The target was a PemK/MazF family toxin from a type II toxin-antitoxin system of Streptomycetaceae: MEGGAAPPGPGLRPQPGEIWWADVPYEDGPGSKDRPCLVLAVHRGAARVAKITSRYHDERPGVIPLPPGTVGDTHGRPSFLETDELREVRVRDFRRRVGAVDPLLWDQLRHL

The starting binder was a 112-residue nanobody: EVQLVESGGGLVQAGGSLRLSCVASGITFGNGLNAWYRQPPGNERDWVATIYGDKTAYADSVKGRFTVSRDNAKNTLYLQMNSLEPEDTATYYCWDLRSRIWGQGTLVTVSS

The two are predicted to dock like this:
């Protein structure tokens, strides 16, 4: 068991293919921000994630539109997945599970 | 090798309809994630529509007027554009997640 403590119960720990709100470290400085993110892989104590944004659209090829409702109720507005800027987030920094992405979408993303 | 070729653009009067096509070679679209983007003159590229599996998603500005679809027998992605407005004037690009490539674009001009 990771860290010598019992893991959180099933469903309380991030799993690949799930979307969570988590404290995600900034790329270029100290600190973190609570952000929705897609869990790509889980290691002992940490997970590799892709951030989700809705503030503006970027022309970068790795920024992938998500269907409306993927990050909870967005009133039909799309969100975007930043697959070109992956982050490592400690499991204890995952705050709230939103849900799992569509299995067909996950099949496209699982090898990132 | 991998190539996406858009076609079907042209000049159309406001209120009219147009159907864009994107033919892939070197890859098979299948159930993968494909998208349409557009770049209005002098502006940044904006997301228009996405399809993966049997799911679709649309930008708010085109919802109800545009329909994305795919014909896997022809390895072709389509964008049906109805009730066109001058603001729809743009170069339209096809995009494929797996190969991460863009097509060359097809110009749509909507006149008043």
């Amino acid at each position: 068991m990771e860290g010598g403590a019992a893991p959180p119960g099933p469903g309380l720990r991030p799993q690949p293919g799930e979307i969570w709100w988590a404290d995600v470290p900034y790329e270029d400085g100290p600190g973190s921000k609570d952000r929705p993110c897609l869990v790509l892989a889980v290691h002992r104590g940490a997970a590799r994630v892709a951030k989700i944004t809705s503030r503006y659209h970027d022309e970068r090829p790795g920024v992938i539109p998500l269907p409306p409702g993927t990050v909870g109720d967005t009133h039909g507005r799309p969100s975007f997945l930043e697959t070109d800027e992956l982050r490592e987030v400690r499991v204890r920094d995952f705050r709230r599970r939103v849900g799992a992405v569509d299995p067909l979408l996950w099949d496209q993303l699982r090898h990132l | 090798e991998v190539q996406l070729v858009e076609s079907g653009g042209g000049l159309v009067q406001a209120g009219g309809s147009l159907r864009l096509s994107c033919v892939a070679s070197g890859i098979t679209f299948g159930n993968g994630l494909n998208a349409w983007y557009r770049q209005p003159p002098g502006n940044e590229r904006d997301w228009v529509a996405t399809i993966y599996g049997d799911k679709t998603a649309y930008a708010d500005s085109v919802k109800g007027r545009f329909t994305v679809s795919r014909d896997n027998a022809k390895n072709t992605l389509y964008l049906q554009m109805n009730s066109l407005e001058p603001e729809d004037t743009a170069t339209y690009y096809c995009w494929d997640l797996r190969s991460r490539i863009w097509g060359q674009g097809t110009l749509v001009t909507v006149s008043s």

The site combined a largely hydrophobic stretch of the target, from Ile64 to Pro68, with Asp102 and a helix carrying Leu104, Leu105 and Gln108. The nanobody's Leu33, Trp95 and Leu97 gathered around target Ile64, its Tyr52 lay between target Pro67 and the helix, and its framework Trp47 covered target Pro65, Pro78 and Phe80. Numbering runs sequentially along each chain, without an antibody scheme.

All structures here came from models, and effects on binding were predicted from them rather than measured. Each round made swaps in the template, the best nanobody so far.

Round 1 put tyrosine in place of Gly32 in CDR1 and isoleucine in place of Thr56 in CDR2, and computed binding went up. Tyr32 rested against target Gln108, which glycine had only grazed, while neither residue at binder position 56 made a steady contact. The framework also gained contacts with target Tyr56 and Pro65. Both swaps entered the template, their separate contributions unknown.

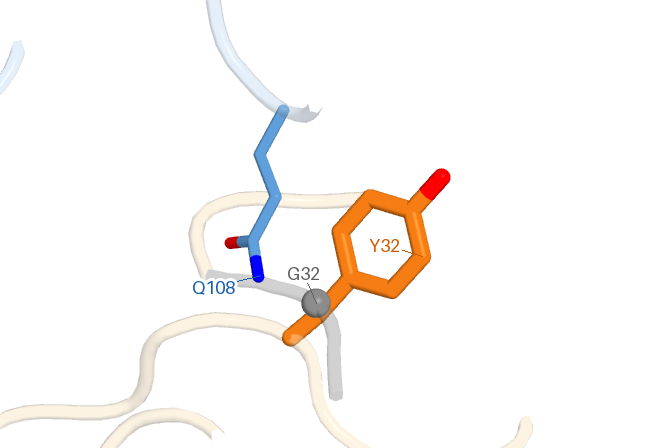
Tyrosine in place of Gly32 beside target Gln108, with old side chains in gray, new ones in orange and target residues in blue. Dashes in these pictures mark polar contacts in a single prediction; some don't hold up in repeat predictions, and the text doesn't count them.

With arginine in place of Tyr52 and glutamine in place of Gly53 in round 2, predicted affinity fell sharply. Tyr52 had lain against target Asp102, Leu104 and Leu105, but the variant could not be placed reliably. Losing an aromatic ring beside two leucines is a plausible cause, although the glutamine may have contributed.

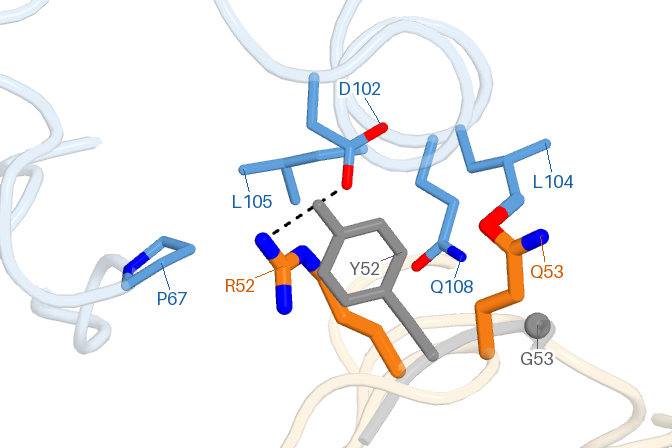
Arginine in place of Tyr52 and glutamine in place of Gly53, near target Asp102, Leu104 and Leu105.

Round 3 tried phenylalanine in place of Tyr52, which was predicted to strengthen binding greatly. The ring kept target Asp102, Leu104 and Leu105 and also reached Pro67. The pose shifted, giving binder Arg45 a backbone hydrogen bond to target Tyr56 while binder Asn31 lost one to target Gln108. Shedding the hydroxyl probably let the ring settle better among mostly nonpolar neighbors. Phe52 joined the template.

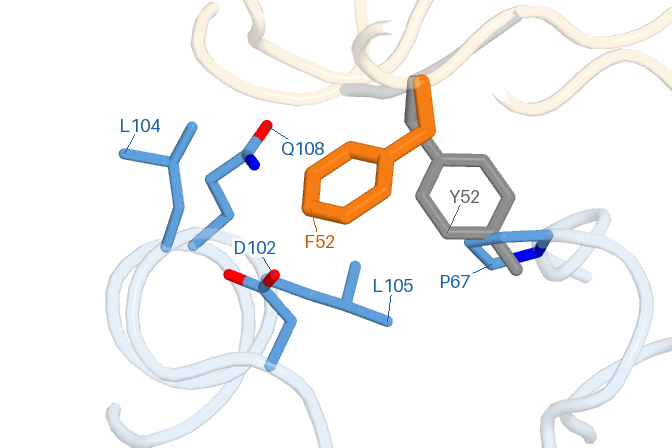
Phenylalanine in place of Tyr52 among target Pro67, Asp102, Leu104 and Leu105, with the old binder laid onto the new pose.

In round 4, isoleucine in place of Lys55 and lysine in place of Arg100 sent computed binding far down. Lys55 had lain along target Pro67 and Pro68, while Arg100 in CDR3 had only skimmed the target. No dependable pose emerged. Branched isoleucine may follow the prolines less well than a flexible lysine, but neither swap was tested alone.

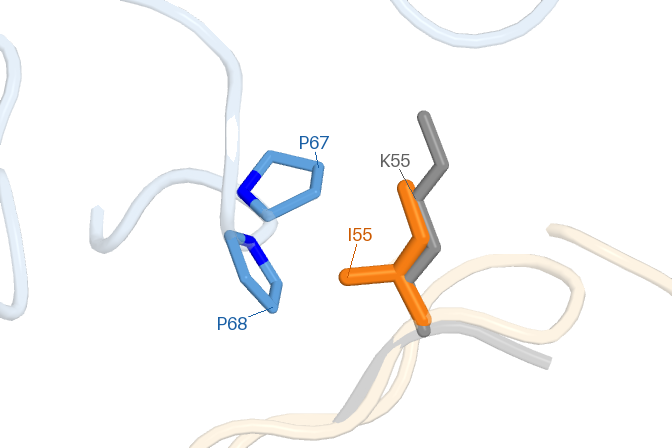
Isoleucine in place of Lys55 beside target Pro67 and Pro68, overlaid on the earlier pose.

Valine in place of Phe52 and isoleucine in place of Ala57, in round 5, were predicted to be strongly deleterious. Phe52 had spanned target Pro67 and the helix, and Ala57 had sat against target Pro68. The variant's placement was uncertain, but valine was probably too short for that span, and isoleucine may have crowded the proline.

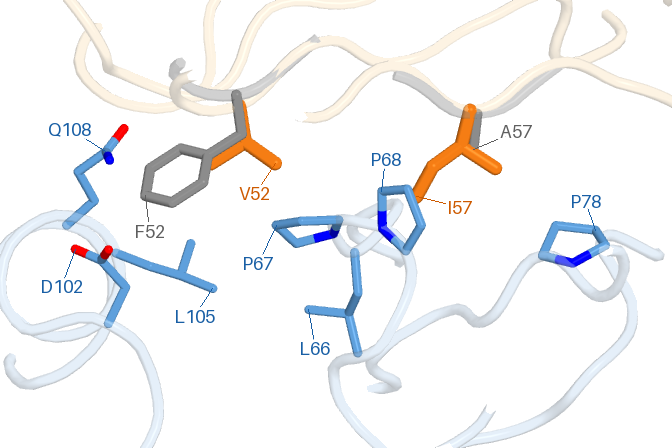
Valine in place of Phe52 and isoleucine in place of Ala57 near target Pro67, Pro68 and Leu105, overlaid on the earlier pose.

Round 6 brought valine in place of Tyr32 and methionine in place of Leu33, and predicted affinity fell steeply. Tyr32 had touched target Leu104 and Gln108, while Leu33 had met target Pro67 and made a backbone hydrogen bond to Gln108. Without a trustworthy new pose, the loss could not be traced to either CDR1 swap.

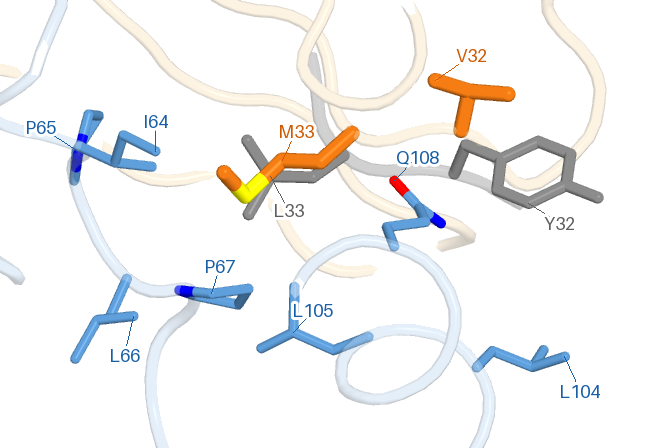
Valine in place of Tyr32 and methionine in place of Leu33, near target Pro67, Leu104 and Gln108.

Phenylalanine in place of Leu33, the only swap of round 7, was predicted to weaken binding greatly. The model again found no convincing pose. Both side chains are hydrophobic, so the space by target Pro67 and Gln108 seemed to select for shape, accepting leucine but not a broad, rigid ring.

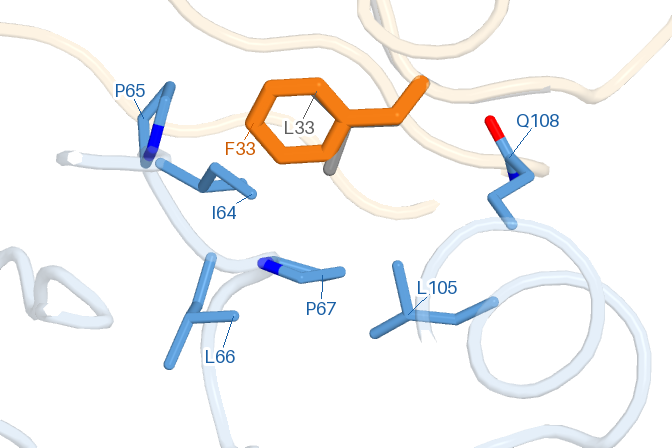
Phenylalanine in place of Leu33 near target Ile64, Pro67 and Gln108, overlaid on the earlier pose.

Round 8 put tyrosine in place of both Phe52 and Lys55, a pairing predicted to be neutral. In a shifted pose, Tyr52 kept only Leu105 of its former target partners but hydrogen-bonded to the backbone of Pro65. Tyr55 lay along target Pro65 to Pro68 and hydrogen-bonded to the backbone of Leu66. These gains may have offset the loss of phenylalanine. The template stayed as it was.

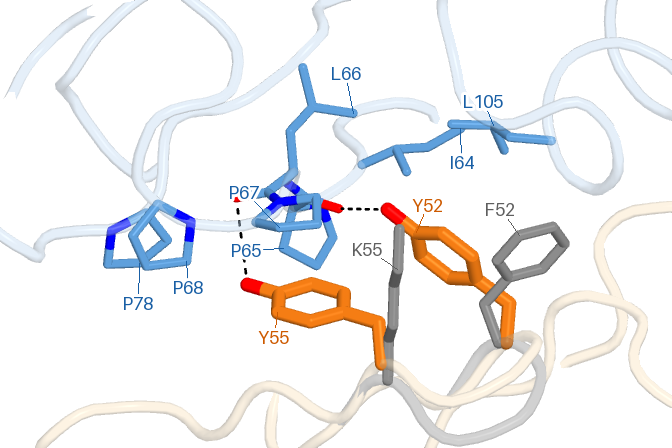
Tyrosine in place of Phe52 and Lys55 along target Pro65 to Pro68, with the old binder laid onto the new pose.

With tyrosine in place of Phe52 and threonine in place of Ile56 in round 9, computed binding went down. The ring lost target Asp102, position 56 lost a faint contact with target Pro68, and the shifted pose lacked binder Arg45's backbone hydrogen bond. This fit the earlier preference for phenylalanine but left the value of Ile56 unresolved.

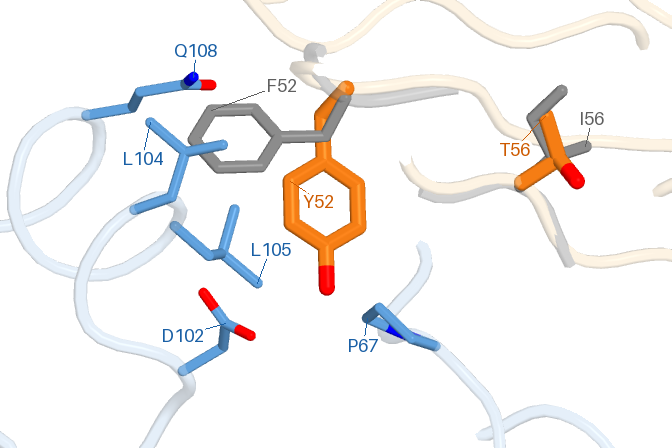
Tyrosine in place of Phe52 and threonine in place of Ile56, with target Pro67, Leu104 and Leu105 and the old binder laid onto the new pose.

Round 10 put glycine in place of Tyr32 and lysine in place of Gly53, and predicted affinity rose. Gly32 only brushed target Leu104 and Gln108, where tyrosine had rested. Position 53, previously without a steady partner, now lay against target Leu104 and formed a salt bridge with Asp102. In CDR3, Arg98 and Arg100 gained contacts with target Gln108. The new charge pair is a likely contributor, though it was not isolated. Both swaps went into the template.

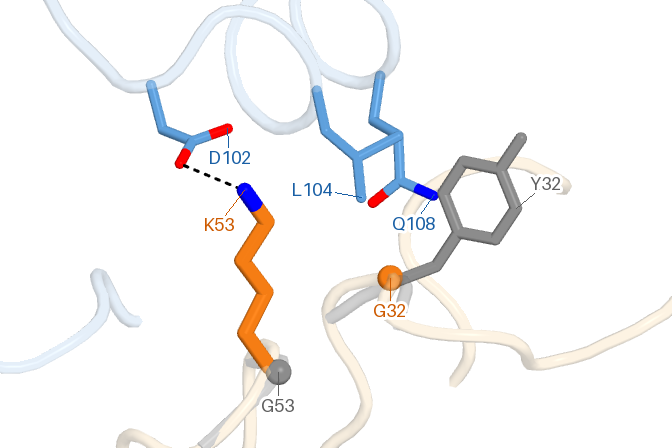
Glycine in place of Tyr32 and lysine in place of Gly53, beside target Asp102, Leu104 and Gln108.

Valine in place of Trp95 was predicted to be severely deleterious in round 11. The tryptophan, at the base of CDR3, had covered target Ile64, and the variant had no reliable pose. A much smaller side chain may have left a gap there or stopped supporting the loop.

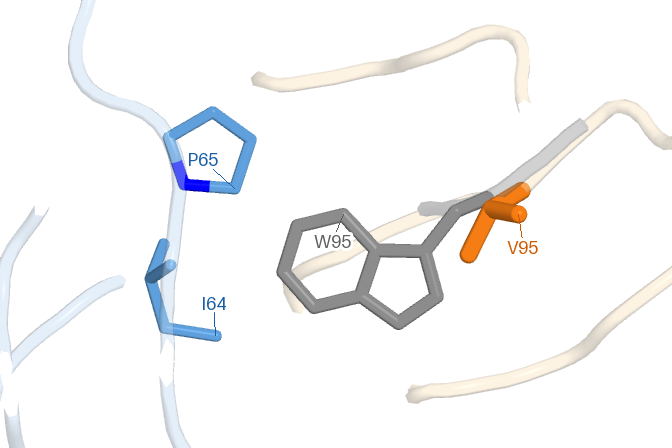
Valine in place of Trp95, beside target Ile64 and Pro65.

In round 12, valine in place of Ala35 left computed binding about level. Valine pressed against target Pro65, which alanine had hardly reached, but binder Leu33 traded that proline for target Leu105. The extra bulk apparently just redistributed the packing, and the swap was not kept.

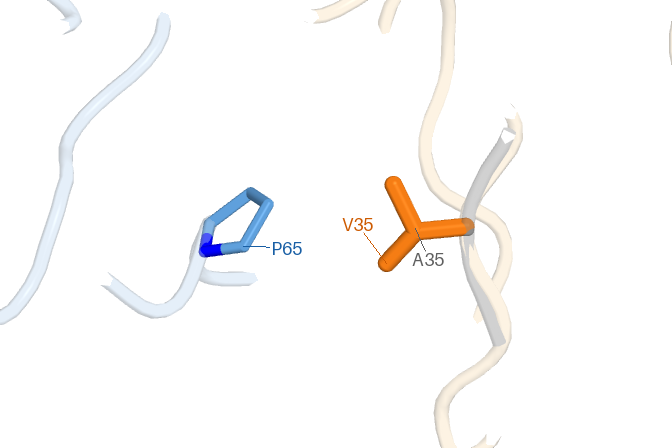
Valine in place of Ala35, beside target Pro65.

Round 13 tested valine in place of Phe52 alone, and predicted affinity fell a long way. Valine held on to target Pro67 but lost Asp102, Leu104 and Leu105. Hydrophobic character seemed insufficient without the ring's reach to the helix.

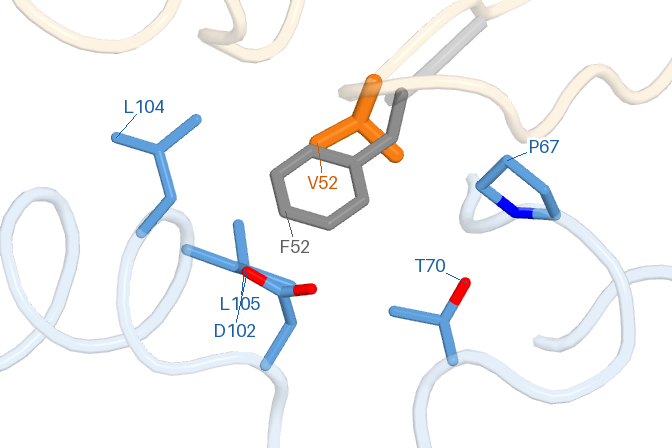
Valine in place of Phe52, with target Pro67, Asp102, Leu104 and Leu105.

Glycine in place of Lys53 and glutamine in place of Lys55, in round 14, were predicted to weaken binding greatly. Gly53 lost both the salt bridge to target Asp102 and the contact with Leu104, while Gln55 kept target Pro67 but not Pro68. Lysine offers a hydrocarbon stem as well as a charge, and both features may have mattered.

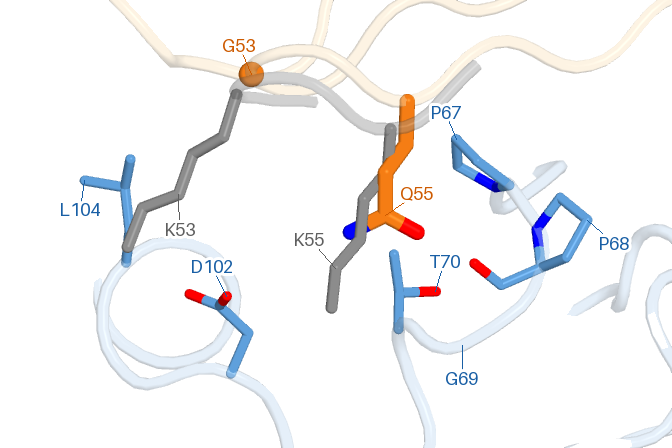
Glycine in place of Lys53 and glutamine in place of Lys55, near target Pro67, Pro68, Asp102 and Leu104.

Round 15 put tyrosine in place of Arg98 and isoleucine in place of Arg100, and computed binding went down sharply. Arg98 had formed a salt bridge with target Asp107, and Arg100 a hydrogen bond to the backbone of target Gln108. The nanobody adopted a different pose, with the new residues on target Leu66 to Pro68. The arginines had probably helped orient CDR3 toward the helix.

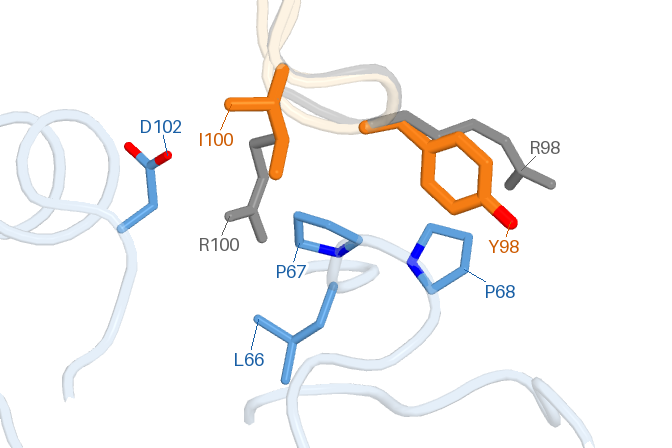
Tyrosine in place of Arg98 and isoleucine in place of Arg100 near target Leu66 to Pro68, with the old binder laid onto the new pose.

For glutamine in place of Ala35 and leucine in place of Ile56, round 16 gave a large fall in predicted affinity. Both positions remained at the fringe of contact, so their own interactions explain little. Elsewhere, binder Leu33 lost target Pro65 and binder Arg100 lost its hydrogen bond, suggesting an indirect disturbance.

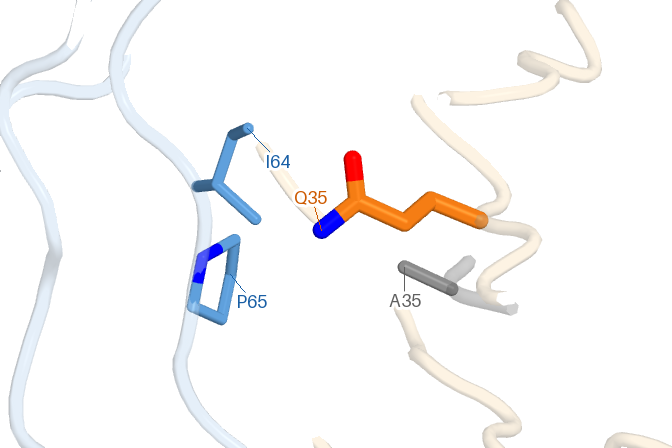
Glutamine in place of Ala35, beside target Ile64 and Pro65.

In round 17, glutamate in place of Ile56 and leucine in place of Ala57 were predicted to be highly deleterious. Glu56 found no steady partner. Leu57 met target Pro67 and Pro78 instead of Pro68, and binder Leu33 lost both its proline contacts. As in round 5, a larger residue at 57 may have fitted poorly, though it never changed alone.

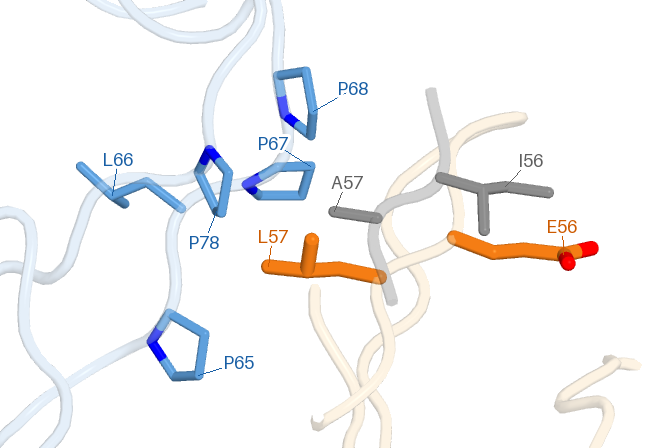
Glutamate in place of Ile56 and leucine in place of Ala57, near target Pro67, Pro68 and Pro78.

Round 18 put glutamine in place of Ile56 and tyrosine in place of Leu97, and computed binding went far down. Gln56 stayed peripheral. Tyr97 kept target Ile64, Gln108 and Leu109 and added a hydrogen bond to the Gln108 backbone, but binder Leu33, Lys55 and Arg98 each lost packing. Accommodating the ring may have cost more than the bond returned.

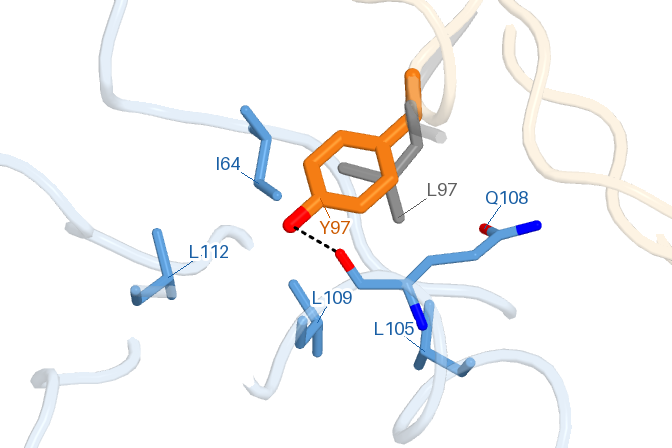
Tyrosine in place of Leu97, among target Ile64, Gln108 and Leu109.

The best design overall was the template from round 10: EVQLVESGGGLVQAGGSLRLSCVASGITFGNGLNAWYRQPPGNERDWVATIFKDKIAYADSVKGRFTVSRDNAKNTLYLQMNSLEPEDTATYYCWDLRSRIWGQGTLVTVSS

Its predicted affinity was far above that of the start. It carried phenylalanine in place of Tyr52, lysine in place of Gly53 and isoleucine in place of Thr56, with position 32 back at glycine, and its interface was modelled with confidence.

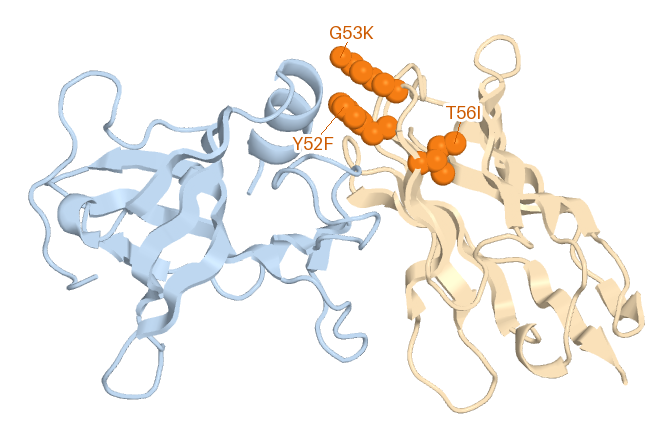
The final complex, with the target in pale blue, the binder in pale orange and side chains that differ from the start as orange spheres.

The predictions favored a binder with a closely fitted hydrophobic center: phenylalanine at 52 between target Pro67 and the helix leucines, leucine at 33 against the target prolines, and Trp95 and Leu97 over target Ile64. Framework Trp47, never varied, covered target Pro65, Pro78 and Phe80. Around this center they favored long, positively charged side chains, with Lys53 at target Asp102, Arg98 at target Asp107, Arg100 at the target's Gln108 backbone and Lys55 along target Pro67 and Pro68. Valine at binder position 35 was tolerated, as was tyrosine at 55 alongside Tyr52, while Ile56 had no clear role.

The predictions argued against shrinking the binder's aromatic residues at 52 and 95 or putting a ring at 33. Less directly, through paired swaps, they also argued against enlarging 57 or 97 and against removing the positive charges that faced the target's aspartates.